A nanobody against small nuclear ribonucleoprotein F

The surface we are looking at on small nuclear ribonucleoprotein F is made mostly of beta strands, with adjoining loops and a little helix. It mixes hydrophobic side chains with polar and charged ones, and our binder, a nanobody of 125 residues, covers it with all three CDR loops.

Here is the target: MSAGMPINPKPFLNGLTGKPVLVKLKWGQEYKGFLVSVDGYMNMQLANTEEVIEGSVTGNLGEVLIRCNNVLYIKGMEDDDEEGEMRD

And here is the starting nanobody: QVQLVESGGGLVQAGGSLRLSCAASGRTFDILVMGWFRQAPGKEREFVAAIIWSTGSTYYADSVKGRFTISRDNAKNTVYLQMNSLKPEDTAVYYCAASDPDVIIIRRLESYNYWGQGTQVTVSS

Backbone model:
């Protein structure tokens, strides 16, 4: 069980490194990209990042750095789960 | 506020090298990214290189990859751009830039909110 709940501990973020992720900010902005690295302050570097507005990709941003204090949640976008499988 | 001061520009022959420096001062503890942009006459300012302050990760424009190296000295709040194998096409004013916003699009000048005065680099053929 672990019902898809977003977790901010460092081992969870390290487990997402190198994987596609969705990052939701506290103010509503969403970004899809590959999680490249997480620093000691939990700031996140994303590659191939797309901005998502109201469910639609609206821009390709490339490399993006996001401050962790603005993140509401981050979740993996597993290749096998892209069609709707919930991460448990 | 953050102040950025560039140095190290000048005239150099093609194939030569220059090292640019950018010293940051003021409220620098919130800066996450520092980088370099350049502007040739009649062209728009373009991305050259950037470094993530906390991790040391680096990013380069394709046109300079393999020839330029960005590095940092955290103790001095200083970023360097080592420019090797310079070409006449590298002639431009080089600007140091820094960013502290919540979301930073590394390669886009709009994400950088602190800028230096620029230093001229001229590469003669």
């Amino acid at each position: 069980m672990s019902a898809g709940m977003p977790i901010n501990p460092k081992p969870f973020l390290n487990g997402l490194t190198g994987k596609p992720v969705l990052v939701k900010l506290k103010w509503g902005q969403e970004y899809k990209g590959f999680l490249v690295s997480v620093d000691g302050y939990m700031n996140m570097q994303l590659a191939n990042t797309e901005e998502v507005i109201e469910g639609s990709v609206t821009g390709n941003l490339g490399e993006v750095l996001i401050r962790c204090n603005n993140v509401l949640y981050i979740k993996g976008m597993e290749d096998d789960d892209e069609e709707g499988e919930m991460r448990d | 506020q953050v102040q950025l001061v560039e140095s190290g520009g000048g005239l150099v022959q093609a194939g030569g090298s220059l090292r640019l420096s950018c010293a940051a001062s003021g409220r620098t503890f919130d800066i996450l990214v520092m980088g370099w942009f350049r502007q040739a006459p009649g062209k728009e300012r373009e991305f050259v290189a950037a470094i993530i302050w906390s991790t040391g990760s680096t990013y380069y424009a394709d046109s300079v990859k393999g020839r330029f190296t960005i590095s940092r000295d955290n103790a001095k709040n200083t970023v360097y751009l080592q420019m090797n194998s310079l070409k006449p096409e590298d002639t431009a004013v080089y600007y140091c830039a820094a960013s502290d916003p919540d979301v930073i699009i590394i390669r886009r000048l709009e994400s950088y909110n602190y800028w230096g005065q620029g230093t001229q680099v001229t590469v003669s053929s």

Residues are numbered sequentially along each chain, without an antibody numbering scheme. Every structure and outcome you will meet is a computed prediction, with no experiment behind it.

At the outset, the binder's CDR3 runs alongside the target, making backbone hydrogen bonds to Glu63, Leu65 and Arg67. CDR2 sits over the target's Asp39 and Gln45, while CDR1 reaches its Leu65 and Arg67. Each mutant is made from, and compared with, the best design so far, which I will call the reference.

Mutant 1. Predicted binding after I105V is essentially unchanged. This CDR3 residue rests against the target's Leu61, and valine keeps that contact with one carbon fewer, so the extra carbon seems dispensable. The starting design remains the reference.

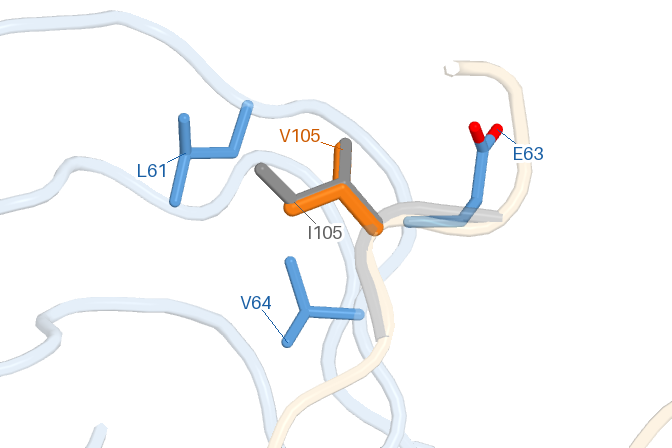
I105V near the target's Leu61, Glu63 and Val64, with the old side chain gray, the new one orange and target residues blue. These views use one predicted model apiece and draw its polar contacts as dashes; the description keeps to bonds found in a majority of the models.

Mutant 2. The sequence containing D102G is predicted to bind more loosely. The binder's Asp102, in CDR3, pairs its backbone with the target's Arg67 and hydrogen-bonds to Asn70. With glycine here, this mutant has no reliable docked structure, so we cannot say which contacts suffer. We set it aside.

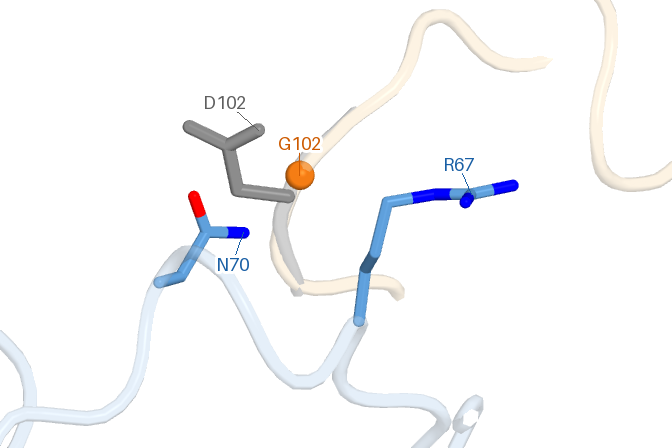
D102G with the target's Arg67 and Asn70.

Mutant 3. Put simply, T55M/I105V is expected to make this binder stick more tightly. In CDR2, Thr55 touched the target's Asp39 and hydrogen-bonded to Gln45. Methionine gives up that bond but spreads across Val38, Asp39, Asn43, Gln45 and Leu65. Since I105V was neutral alone and still just contacts Leu61, the gain probably comes from the long, flexible methionine covering more surface. This becomes the reference.

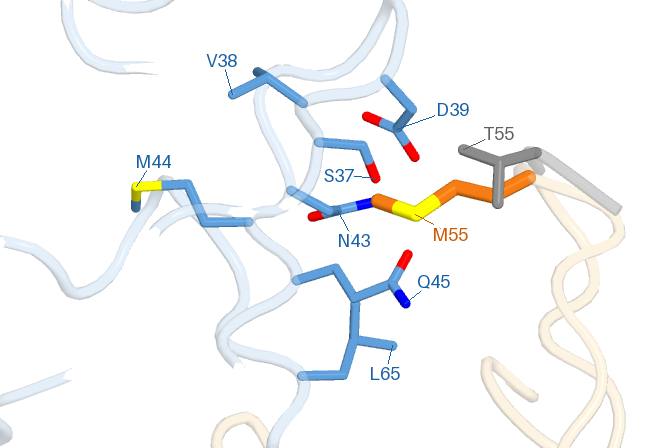
T55M among the target's Ser37, Val38, Asp39, Asn43, Met44, Gln45 and Leu65.

Mutant 4. We estimate that D102E/I104W greatly diminishes binding. Both positions made backbone hydrogen bonds, the binder's Asp102 with the target's Arg67, and Ile104 with Leu65, against which it also packed. Larger side chains may disturb that close pairing, but the mutant cannot be placed confidently, and we cannot separate the two changes. Neither is kept.

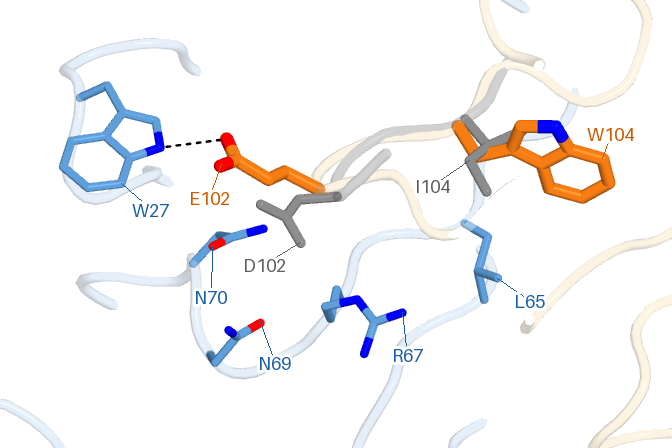
D102E/I104W with the target's Trp27, Leu65, Arg67, Asn69 and Asn70.

Mutant 5. P101K strengthens predicted binding. The proline, in CDR3, had no consistent contact with the target, and lysine only grazes Arg67, so contacts do not explain the gain. Perhaps removing proline's rigid ring lets the loop settle better. We carry it forward in the new reference.

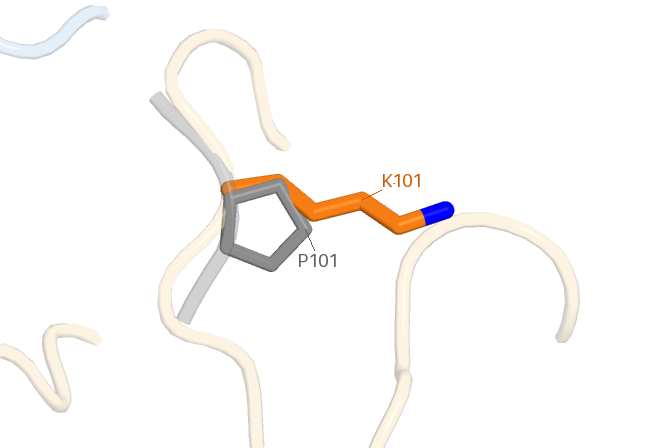
P101K, with no target residue near enough to be drawn.

Mutant 6. Here is the prediction for V105F: binding is sharply down. Valine touched only the target's Leu61, while phenylalanine also reaches Tyr31 and Val64. So more contact need not help; the ring may be too bulky for CDR3 to lie comfortably. Valine stays.

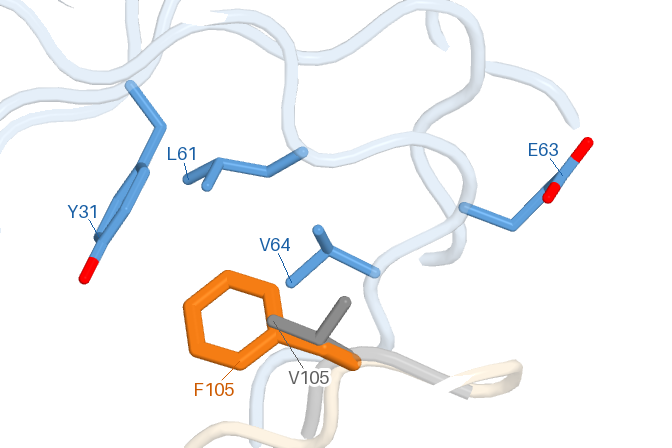
V105F beside the target's Tyr31, Leu61, Glu63 and Val64.

Mutant 7. Computed binding after V105R is reduced. Arginine still leans on the target's Leu61, and elsewhere the binder's Met55 picks up Met44. But the new charge finds no salt bridge, and a long polar side chain probably suits leucine less well than a compact hydrophobic one. The reference stands.

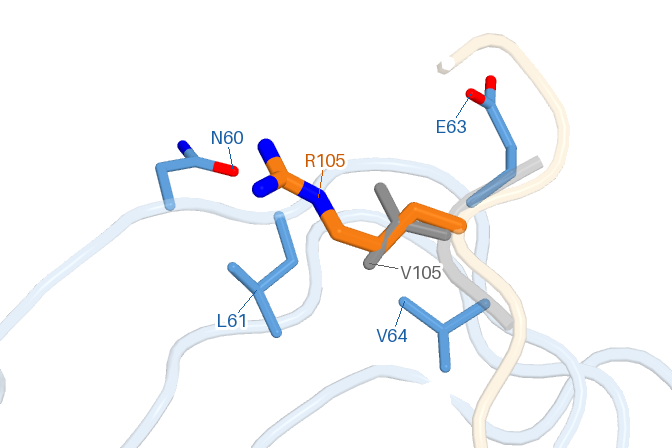
V105R near the target's Asn60, Leu61, Glu63 and Val64.

Mutant 8. The sequence containing Y59F/D102G is predicted to bind more tightly. In CDR2, phenylalanine keeps tyrosine's packing on the target's Glu63 but loses its hydrogen bond to Gln45. Gly102 gives up aspartate's salt bridge to Arg67, yet bonds to both Arg67 and Asn70 through its backbone. The binder's Met55 also gains contact with Ser37 and Leu65. Remember that D102G alone hurt the starting design: its effect may depend on the changes since, or Y59F may outweigh it. Both go into the new reference.

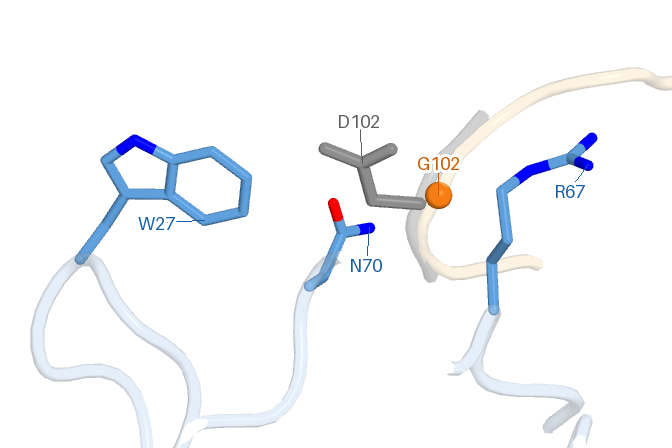
D102G with the target's Trp27, Arg67 and Asn70.

Mutant 9. In short, I52M/V105S should, by prediction, loosen the binder's grip. Met52, in CDR2, touches the target's Gln45 and Leu65 as isoleucine did, while Ser105 trades packing on Leu61 for a hydrogen bond to its backbone. The binder's Ile106 gains Leu65, but Leu32 and Met55 lose it, and Met55 also leaves Asn43. The cost may be lost hydrophobic packing, from either change. We keep neither.

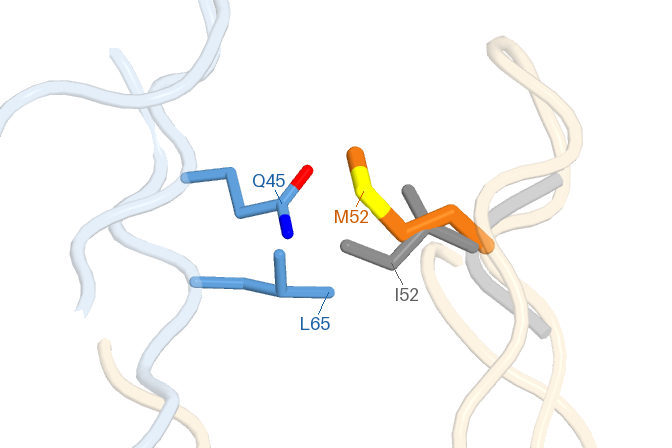
I52M beside the target's Gln45 and Leu65.

Mutant 10. Our estimate is that I106T diminishes binding. Threonine preserves this CDR3 position's backbone pairing and packing with the target's Glu63, and adds a hydrogen bond to that residue's backbone. The binder's Lys101 and Val103 also gain contacts, with Arg67 and Ile66 respectively. However, its Arg107 loses a salt bridge to Glu63, and Arg108 a hydrogen bond to Asn60's backbone, which plausibly outweighs the gains. Isoleucine stays.

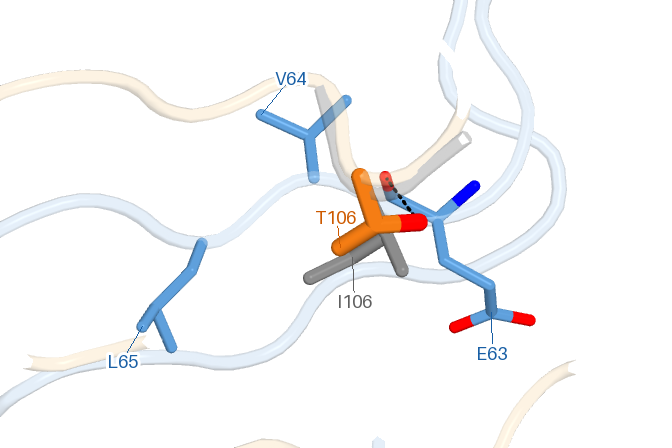
I106T alongside the target's Glu63, Val64 and Leu65.

Mutant 11. L32F/V103P greatly weakens modelled binding. In CDR1, Leu32 touched the target's Leu65 and Arg67; phenylalanine keeps only Arg67. In CDR3, Pro103 adds Leu25 to valine's contact with Tyr31. Meanwhile the binder's Asp30 and Gly102 both lose their backbone hydrogen bonds to Arg67. A bulky ring or a constrained backbone could each cause that, and both changes are dropped.

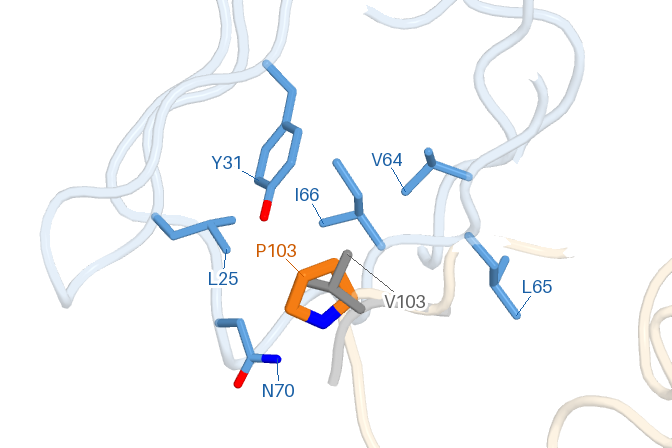
V103P among the target's Leu25, Tyr31, Val64, Leu65, Ile66 and Asn70.

Mutant 12. For S57W/V103L, the computed verdict is that binding is down. In CDR2, Ser57's hydrogen bond to the target's Gln45 gives way to tryptophan packing on Val36 and Ser37. Leu103 reaches Val64 and Ile66 as well as Tyr31. But the binder's Met55 comes off Asn43, Gln45 and Leu65, suggesting that the added bulk, at one site or both, displaces CDR2. The reference is unchanged.

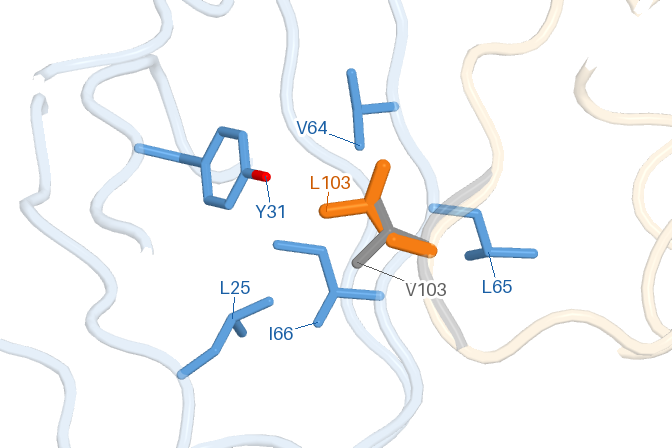
V103L with the target's Leu25, Tyr31, Val64, Leu65 and Ile66.

Mutant 13. Predicted binding after L32I/F59Y is reduced. Ile32 adds the target's Asn43 to leucine's contacts, and Tyr59 restores the hydrogen bond to Gln45. The binder's Met55, though, loses Asn43 and Leu65, perhaps because either change intrudes on its space. We keep Leu32 and Phe59.

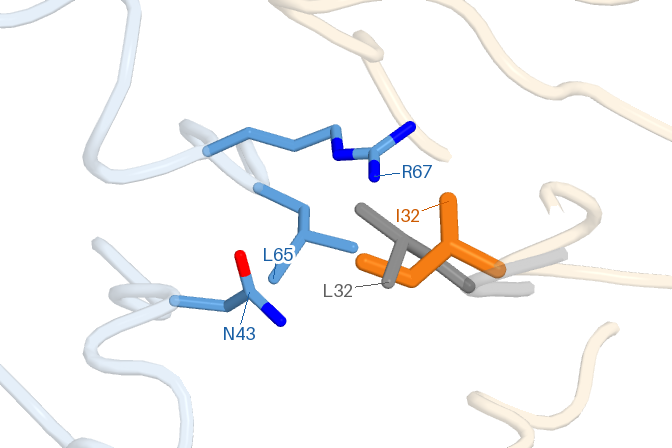
L32I near the target's Asn43, Leu65 and Arg67.

Mutant 14. The sequence containing F59Y/V105R is expected to bind far more loosely. Tyr59 again bonds to the target's Gln45, and Arg105 lies on Leu61 as valine did. The binder's Met55 loses Leu65, and Arg108 its bond to Asn60. V105R alone cost less in an earlier reference, hinting that tyrosine adds to the penalty. Neither is retained.

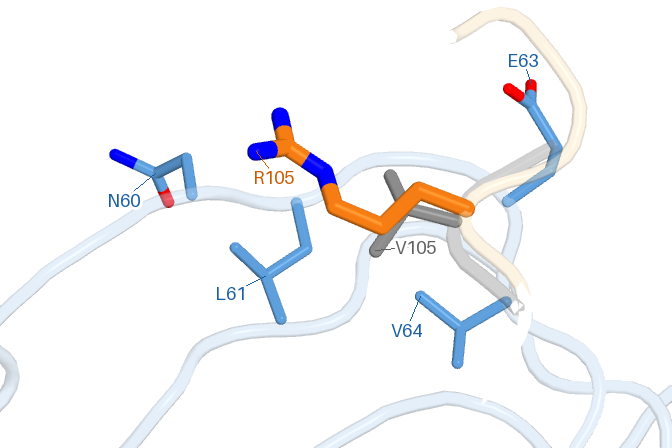
V105R with the target's Asn60, Leu61, Glu63 and Val64.

Mutant 15. Put simply, L32K/F59L is predicted to make the binder stick less tightly. Lys32 loses the target's Leu65 and brings a positive charge next to Arg67, while the binder's Asp30 loses its backbone bond there. Leu59 still touches Glu63, as phenylalanine did. Repulsion is plausible, though the smaller residue at 59 may contribute. The reference holds.

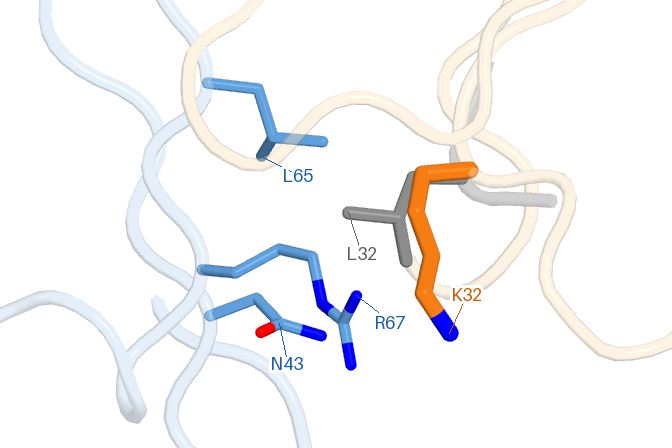
L32K beside the target's Asn43, Leu65 and Arg67.

Mutant 16. We estimate that D30A/D100A leaves binding about the same. These binder aspartates, in CDR1 and CDR3, hydrogen-bond to the target's Arg67 through their backbones, and the alanines do likewise. That probably explains why the charges are dispensable. With no gain, the reference stays.

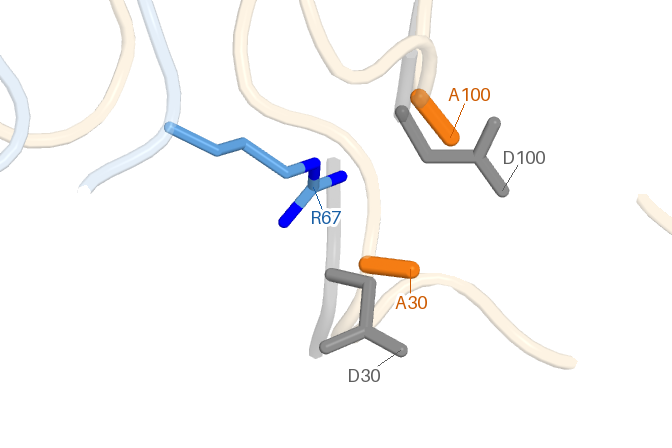
D30A/D100A with the target's Arg67.

The best design overall is therefore mutant 8, carrying T55M/Y59F/P101K/D102G/I105V, with a confidently modelled interface and far better predicted binding than the start.

Its sequence is: QVQLVESGGGLVQAGGSLRLSCAASGRTFDILVMGWFRQAPGKEREFVAAIIWSMGSTFYADSVKGRFTISRDNAKNTVYLQMNSLKPEDTAVYYCAASDKGVIVIRRLESYNYWGQGTQVTVSS

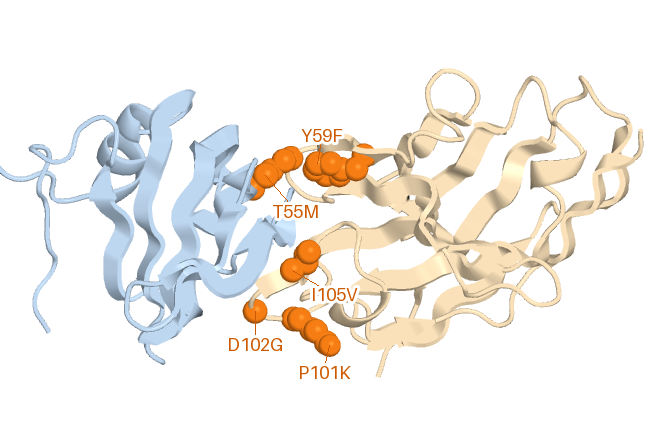
The whole final complex, target pale blue and binder pale orange, with side chains that differ from the start as orange spheres.

So what does this target want? The predictions favor a CDR3 whose backbone pairs with the target's Arg67, Leu65 and Glu63 through binder positions 102, 104 and 106. They favor a compact hydrophobic residue, valine or isoleucine, at 105 against Leu61, and isoleucine over threonine at 106, with Arg107 and Arg108 reaching the target's Glu63 and Asn60. Lysine is preferred to proline at 101, while glycine at 102 succeeds only alongside other changes. At 30 and 100, the backbone seems to be what counts.

In CDR2, they favor methionine at 55, spread from the target's Ser37 to Leu65, accompanied by Ile52, Ser57 and Phe59, with CDR1's Leu32 bridging Leu65 and Arg67. They argue against phenylalanine or arginine at 105 and, less certainly because those changes came in pairs, against positive charge at 32 or added bulk at 32, 57 and 102 to 104. Above all, they disfavor new contacts that cost the binder its Met55 packing or its backbone hydrogen bonds.